A nanobody against a bacterial HicA family toxin

The binder covers a patch of the target, a bacterial addiction module toxin of the HicA family, made of neighboring β-strands, the turn between two of them and the end of a nearby helix. A tryptophan lies in the middle of this surface, with charged residues around its rim. All structures and binding outcomes here come from computer predictions of the complex, and none is measured.

Target sequence: MHKLKPLKPEKIVGALKKLGFTLVRQSGSHAVYRHSDGRWTTVSIHKGKDVSKGVLRKILKDVGLNMEGFKKYL

Starting nanobody: QVQLQESGGGLVQAGGSLRLSCAASGRIDSNWLMGWFRQAPGKEREFVATVDLRDGIIVYADFVKGRFTLSRDNAKNMVYLQMNSLKPEDTAVYYCGARVKSSGSFREGDVGYWGQGTQVTVSS

Here is the predicted structure of the unmutated complex.
């Protein structure tokens, strides 16, 4: 299992966009990104703050990748 | 344990509208996703739309482009697909699907229960 590194929301959003996800809704600090194939995930957007490891793991599960695969899009 | 029954399909002219319904029986609650797929002749089944029954998040495929609207009636255990501005390329068998949510995904391989499908035919 690869070690999870702290990531800023901007890096995660960038990776999601490269993976084909687009913003559908944003309410406060929470943004919903979706893929046309029926996947979606929610990202907490707090500038200057890292996304927690738990949130990152949930995002990885939602997009169907492990950290190794996700790193290719960072 | 869960049965899904679609209705509302039929023949319609291009530019017209249809409303599909999916009735669910059995134990469906807020921990479930429900939605629609379609399969045109000679093509693979493709995602159309889904709703998360807990938070109400709705996701549409790109080809929908605002023409279809997914809605639900929790009291009746119903999900609807309002299809407007129909095009001949929308011709397909439309399937209702459902699954217990384990992630934000409603791809064909994730669906646990399927209806039998309802035919939609859009003539030019």
């Amino acid at each position: 299992m690869h070690k999870l590194k702290p990531l800023k929301p901007e890096k995660i959003v960038g990776a999601l966009k490269k993976l084909g996800f687009t913003l559908v809704r944003q309410s406060g600090s929470h943004a919903v990104y979706r893929h046309s194939d029926g996947r979606w995930t929610t990202v907490s957007i707090h500038k200057g703050k890292d996304v927690s490891k738990g949130v990152l793991r949930k995002i990885l599960k939602d997009v169907g990748l492990n950290m190794e695969g996700f790193k290719k899009y960072l | 344990q869960v049965q899904l029954q679609e209705s509302g399909g039929g023949l319609v002219q291009a530019g017209g509208s249809l409303r599909l319904s999916c009735a669910a029986s059995g134990r469906i609650d807020s921990n479930w996703l429900m939605g629609w797929f379609r399969q045109a002749p000679g093509k693979e089944r493709e995602f159309v739309a889904t709703v998360d029954l807990r938070d109400g998040i709705i996701v549409y495929a790109d080809f929908v482009k605002g023409r279809f609207t997914l809605s639900r009636d929790n009291a009746k255990n119903m999900v609807y697909l309002q299809m407007n501005s129909l095009k001949p390329e929308d011709t397909a068998v439309y399937y209702c699907g459902a699954r217990v949510k384990s992630s934000g995904s409603f791809r064909e391989g994730d669906v646990g229960y399927w209806g039998q499908g309802t035919q939609v035919t859009v003539s030019s």

Residues are numbered sequentially along each chain, without an antibody numbering scheme. In the starting model, binder Leu33 in CDR1 and Val59 in CDR2 rest against target Trp40. Val59 also meets target Arg34, and binder Ile57 lies on target Val32. The framework takes part too: binder Phe47 covers target Asp37 and Gly38, while binder Asp62 forms a salt bridge with target Arg34 and a hydrogen bond to target Ser36. CDR3 makes backbone hydrogen bonds with target Gly38 and Trp40 and reaches the helix at target Lys61 and Asp62. Both chains have an Asp62.

Each mutant is built on, and compared with, the best design so far, called the reference. The starting nanobody is the first reference.

1. Binder Asp52 to Glu in CDR2, together with Phe106 to Leu in CDR3. Computed binding goes down sharply. In the reference, Asp52 only grazes target Trp40, and Phe106 shares a backbone hydrogen bond with target Gly38. Glu keeps the negative charge on a longer arm, while Leu replaces a flat ring with a smaller, branched group. The mutant has no reliable predicted placement on the target, so its new contacts cannot be read and the loss cannot be divided between the swaps. Neither is kept.

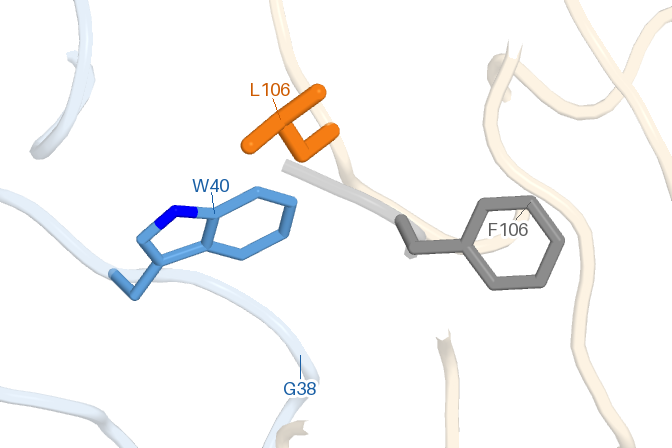
Phe106 to Leu, laid onto the reference pose near target Gly38 and Trp40, with the old side chain in gray, the new one in orange and target residues in blue. Throughout, dashed lines are the polar contacts of just the one model drawn; the text counts only contacts that most of the models share.

2. Binder Ser102 to Asn and Phe106 to Leu, both in CDR3. The mutant ranks far worse. Ser102 makes a hydrogen bond involving the backbone with target Lys61, and Asn puts a larger polar group at that spot. The predicted complex is again too uncertain to show what becomes of this bond or the one to target Gly38. Leu106 is common to both mutants so far, which makes it a suspect, although neither tests it alone. The reference stays.

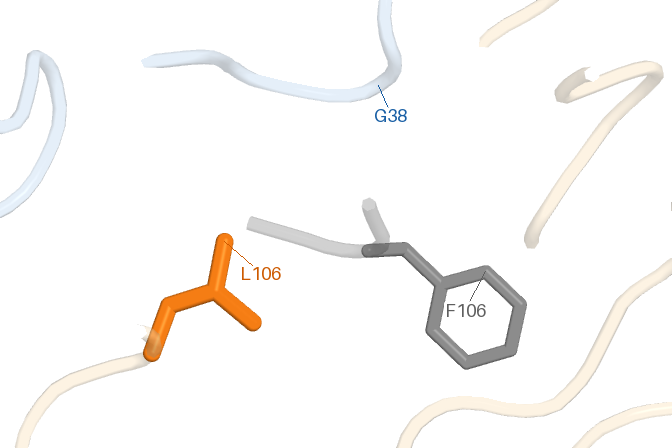
Phe106 to Leu beside target Gly38, with the mutant laid onto the reference pose.

3. Binder Leu33 to Ile in CDR1. This mutant is predicted to bind more weakly. Leu33 lies against the ring of target Trp40, and with Ile the model no longer settles on a dependable pose. The two side chains have the same size and are both hydrophobic, but Ile branches right next to the backbone. That suggests shape matters here, either for meeting the tryptophan or for fitting within the nanobody. Leu33 is retained.

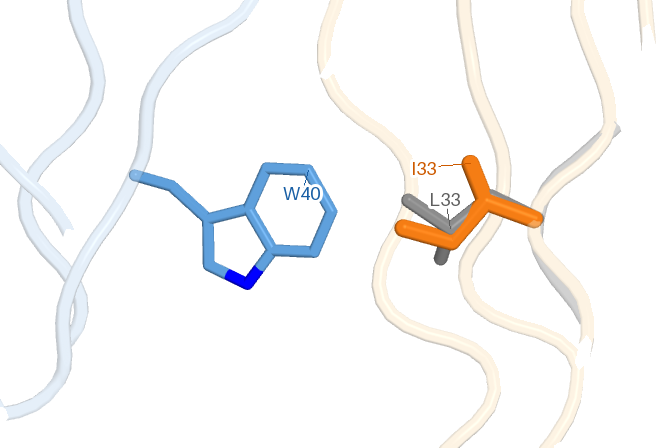
Leu33 to Ile, superimposed on the reference pose next to target Trp40.

4. Binder Leu33 to Phe in CDR1, with Ser105 to Leu in CDR3. The result is a much poorer predicted binder. Before the swaps, Leu33 sits on target Trp40, and Ser105 brushes target Gly38, Arg39 and Trp40. Both replacements add hydrophobic bulk near the same tryptophan, so crowding is plausible. With no trustworthy pose for the mutant, that remains a guess, and either swap could be responsible. Both are dropped.

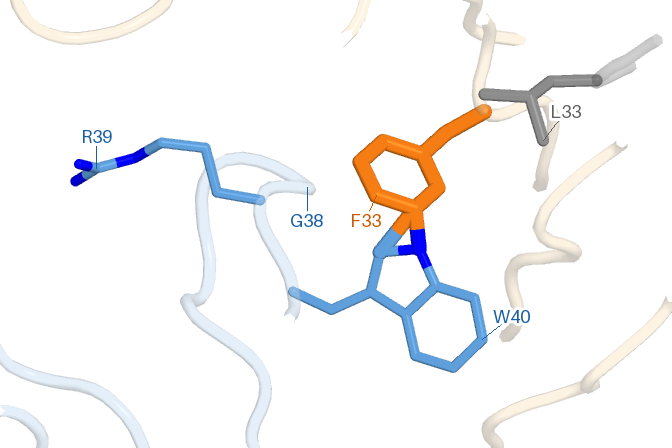
Leu33 to Phe, shown with target Gly38, Arg39 and Trp40.

5. Binder Ser102 to Thr in CDR3. Computed binding goes up. Thr102 makes the same backbone hydrogen bond with target Lys61 that Ser102 does, so the contacts do not explain the gain. Thr keeps the hydroxyl and adds a methyl group, and its branching narrows the conformations open to the backbone, which may steady the loop against the target helix. The mutant carrying Thr102 becomes the reference.

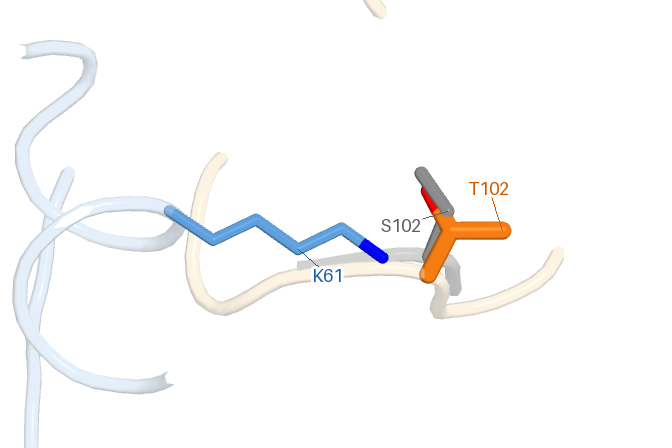
Ser102 to Thr next to target Lys61.

6. Binder Gly104 to Arg and Ser105 to Met, adjacent in CDR3. The pair ranks far worse than the reference. Gly104 has a main-chain hydrogen bond with target Trp40 and another through its backbone to target Asp62, while Ser105 makes only glancing contact. The swaps put two long side chains into a stretch that runs close along the target. Arg could in principle pair with target Asp62, but no credible complex emerges to show this, and the two effects cannot be separated. Neither swap goes forward.

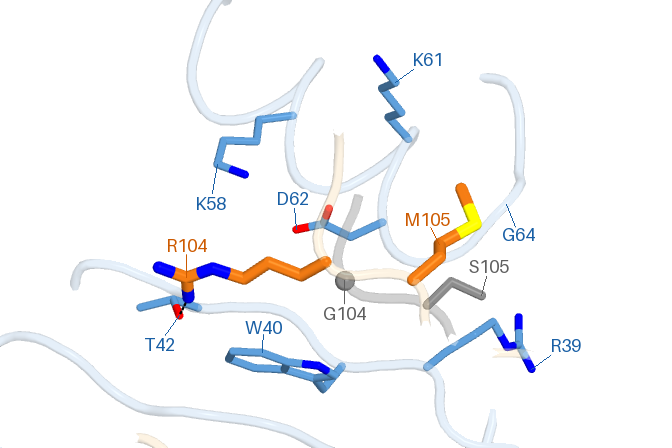
Gly104 to Arg and Ser105 to Met among target Arg39, Trp40, Thr42, Lys58, Lys61, Asp62 and Gly64.

7. Binder Phe106 to Ser in CDR3. Predicted binding falls steeply. The contact Phe106 makes with target Gly38 is between the two backbones, and Ser has the same backbone atoms to offer. Even so, the mutant cannot be placed on the target with confidence. One inference is that the ring works indirectly, packing within the nanobody to hold CDR3 in position, a job a small polar side chain would do poorly. Phe106 stays.

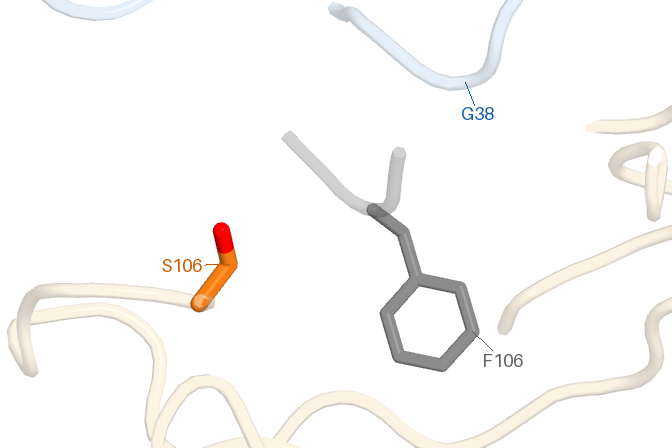
Phe106 to Ser, overlaid on the reference pose beside target Gly38.

8. Binder Phe106 to Leu, as a single swap. The mutant is predicted to bind much more weakly. Its pose is uncertain, so the backbone bond to target Gly38 can no longer be confirmed. Leu is hydrophobic yet fails as Ser does, which suggests that the size and shape of the ring matter as well. This swap could be enough to account for mutants 1 and 2, leaving the effects of Glu52 and Asn102 unknown. The reference is unchanged.

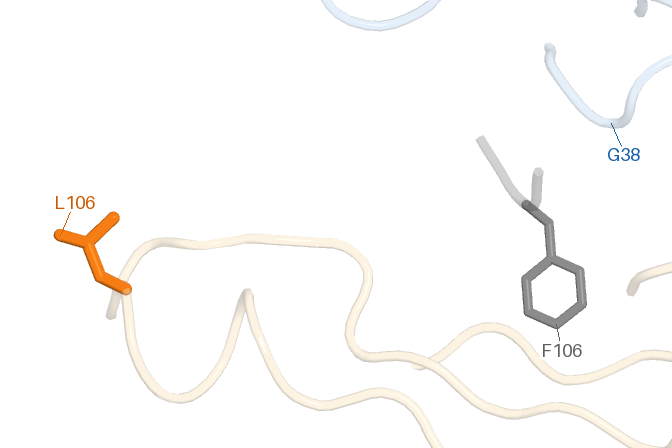
Phe106 to Leu on its own, laid onto the reference pose with target Gly38.

9. Binder Leu33 to Phe, as a single swap. It ranks far worse. The contact of Leu33 with target Trp40 gives way to a complex with no well-defined arrangement. Aromatic rings often pack well together, but the space beside this tryptophan may not accommodate a second rigid ring at this position. Phe33 could by itself explain mutant 4, so that result says little about Leu105. The swap is discarded.

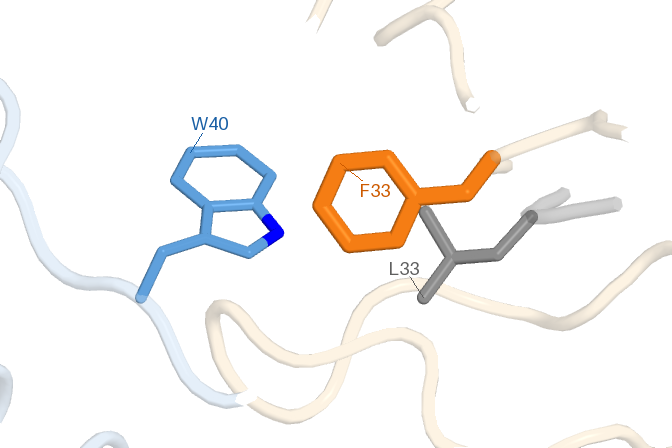
Leu33 to Phe on its own, beside target Trp40.

10. Binder Ile57 to Phe in CDR2. Computed binding goes up by a large margin. Ile57 contacts only target Val32, whereas Phe57 keeps that contact and also spreads over target Val24, Arg25 and Trp40. The two valines, the tryptophan and the hydrocarbon part of the arginine offer a largely nonpolar patch on the strands. A broad ring can cover more of it than Ile can, which probably explains the gain. Phe57 joins Thr102 in the new reference.

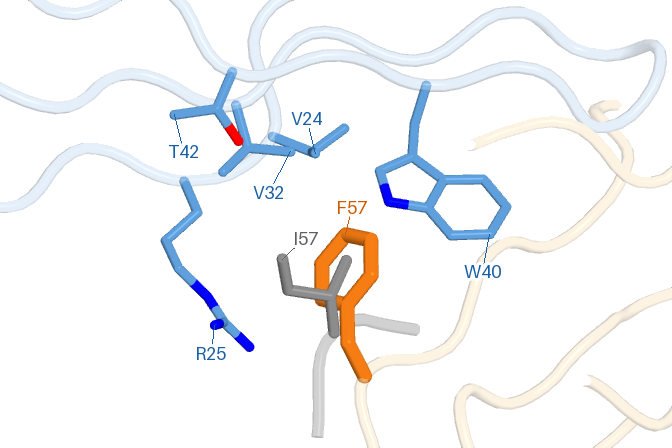
Ile57 to Phe with target Val24, Arg25, Val32, Trp40 and Thr42.

11. Binder Phe106 to Tyr in CDR3. This is a far poorer predicted binder. Tyr keeps the ring and adds only a hydroxyl, yet the model loses its clear pose, and with it any evidence for the backbone bond to target Gly38. The contacts give no direct reason. Taken with Ser and Leu, the result suggests a snug nonpolar site that fits Phe and has no place for an extra polar group at the tip. Phe106 is kept.

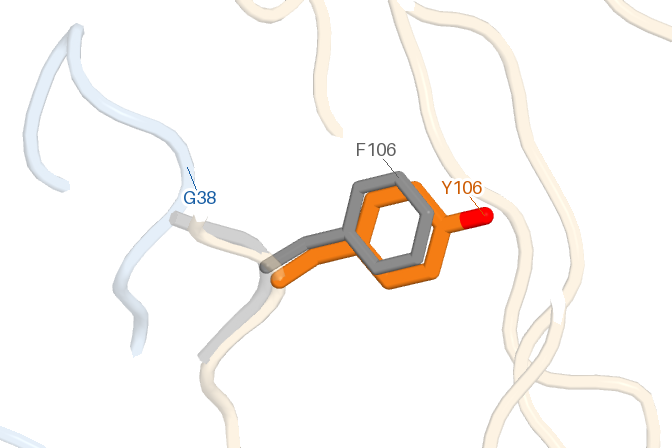
Phe106 to Tyr near target Gly38.

12. Binder Phe57 to Leu in CDR2. The mutant ranks worse. Leu57 still rests on target Val32 and Trp40 but gives up the contacts Phe57 has with target Val24 and Arg25. Both Ile and Leu therefore cover less of the patch and fall behind Phe, supporting the idea that the reach of the ring is what helps. The reference keeps Phe57.

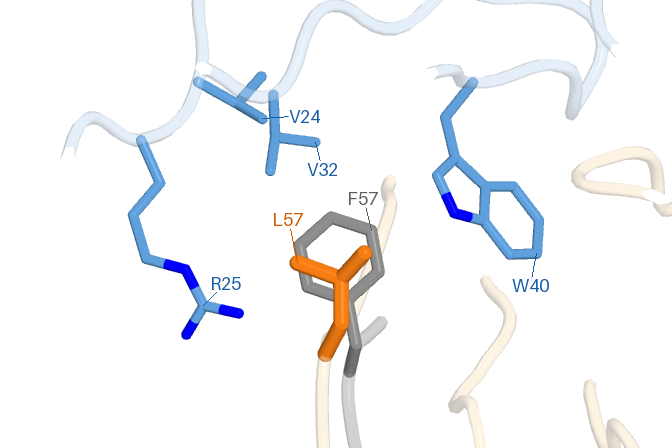
Phe57 to Leu with target Val24, Arg25, Val32 and Trp40.

13. Binder Ser105 to Ala in CDR3. Computed binding goes down heavily. Ser105 has only light contact with target Gly38, Arg39, Trp40 and Asp62, and the Ala mutant yields no dependable pose. Such slight contacts do not account for so large a loss. Ala is smaller, so crowding is unlikely, and the hydroxyl may instead help to shape the loop. The Leu and Met in mutants 4 and 6 also lack that hydroxyl, though each comes with another swap. Ser105 remains.

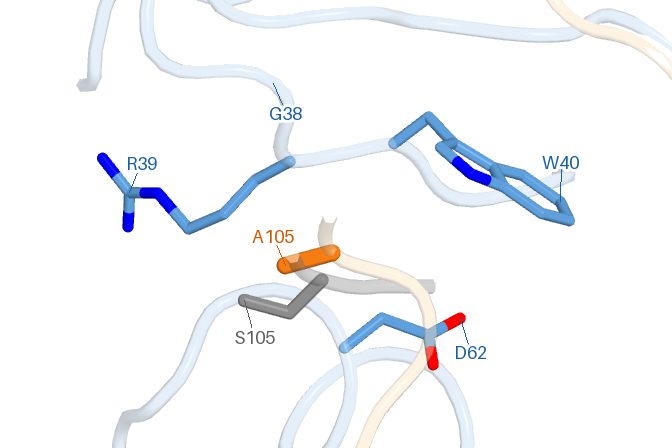
Ser105 to Ala with target Gly38, Arg39, Trp40 and Asp62.

14. Binder Leu33 to His in CDR1. The mutant is predicted to bind far more weakly. A polar ring replaces the aliphatic side chain lying on target Trp40, and the position of the nanobody becomes uncertain. Ile, Phe and His differ widely in chemistry, but all depart from the shape of Leu, so a close steric fit is the simplest reading. The reference stands.

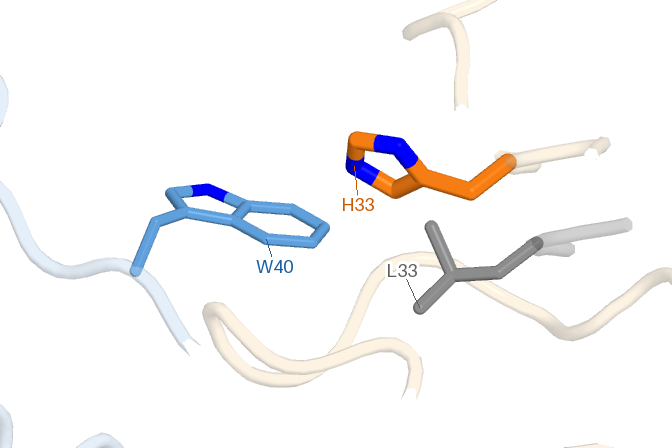
Leu33 to His beside target Trp40.

15. Binder Gly56 to Ala in CDR2, with Gly104 to Asn in CDR3. The mutant is predicted to bind more tightly. Position 56 has no lasting contact with the target as either Gly or Ala. Asn104 preserves the backbone hydrogen bonds to target Trp40 and Asp62, packs against both residues and adds a further hydrogen bond to target Asp62. An amide is a natural partner for a carboxylate, but Ala56 might also help by stiffening CDR2, and neither swap is tested alone. Both enter the reference.

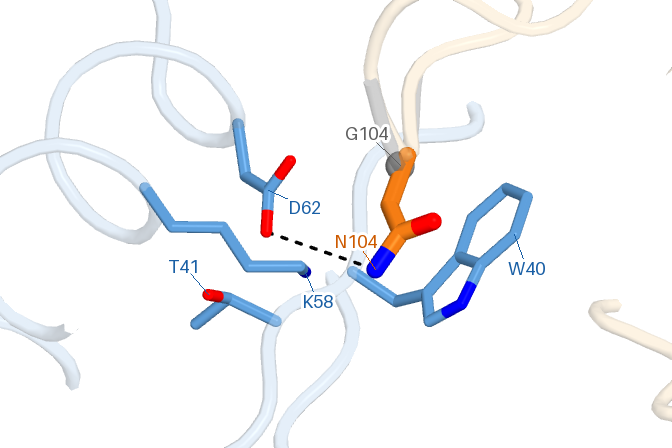
Gly104 to Asn with target Trp40, Thr41, Lys58 and Asp62.

16. Binder Asn104 to Arg in CDR3. Computed binding stays about the same. Arg104 keeps the backbone bonds and the packing on target Trp40 and Asp62, and trades the added hydrogen bond to target Asp62 for a salt bridge. The charge may bring no net benefit because a long, flexible side chain is costly to order and target Lys58 is nearby. Arg is evidently tolerated here, which points toward Met105 as the trouble in mutant 6, although the backgrounds differ. Asn104 is retained.

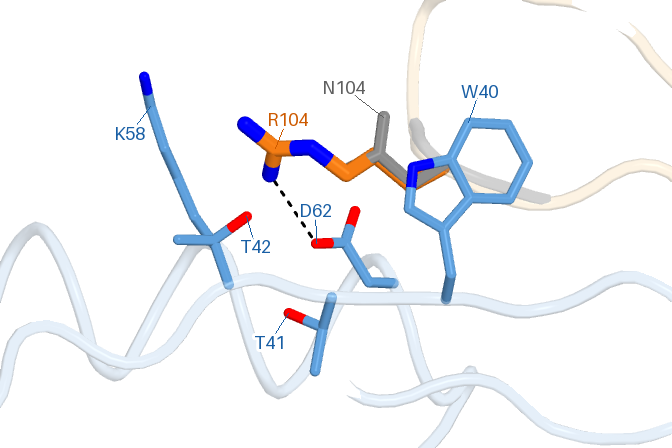
Asn104 to Arg with target Trp40, Thr41, Thr42, Lys58 and Asp62.

The best design overall is mutant 15, which carries Gly56 to Ala, Ile57 to Phe, Ser102 to Thr and Gly104 to Asn. It ranks far better than the starting nanobody, and its interface is predicted with confidence.

Final sequence: QVQLQESGGGLVQAGGSLRLSCAASGRIDSNWLMGWFRQAPGKEREFVATVDLRDAFIVYADFVKGRFTLSRDNAKNMVYLQMNSLKPEDTAVYYCGARVKTSNSFREGDVGYWGQGTQVTVSS

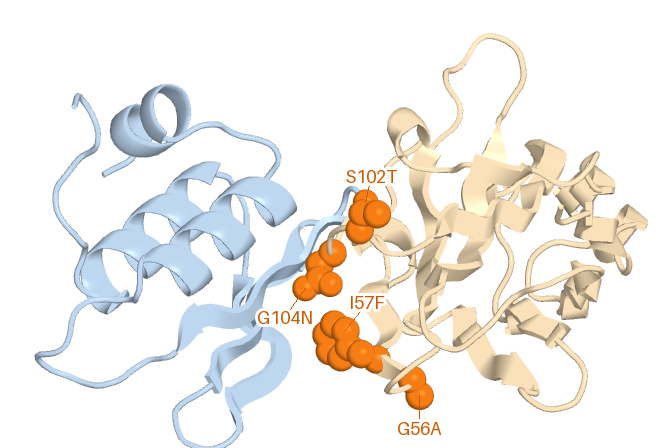
The whole final complex, with the target in pale blue, the binder in pale orange and the side chains that differ from the start as orange spheres.

The predictions favor a binder that surrounds target Trp40 with closely fitted side chains. In the final model, binder Leu33, Thr50, Phe57, Val59 and Asn104 all pack against it. Position 33 does best as Leu, and position 57 as a broad aromatic ring that also covers target Arg25 and Val32. Along CDR3, the favored design has Thr102 at target Lys61, backbone hydrogen bonds from positions 104 and 106 to target Trp40 and Gly38, and a hydrogen-bond donor at 104 facing target Asp62. Asn and Arg serve about equally there, both modelled alongside Ala56. The framework contacts, binder Phe47 on the target turn and binder Asp62 with target Arg34, persist but are untested by any swap.

The predictions argue against Ile, Phe or His at binder position 33, a smaller aliphatic side chain at 57, loss of the Ser105 hydroxyl, and Ser, Leu or Tyr in place of Phe106. Ser105 and Phe106 call for particular care, since their side chains make little direct contact with the target and yet every replacement tried comes with a large drop in computed binding.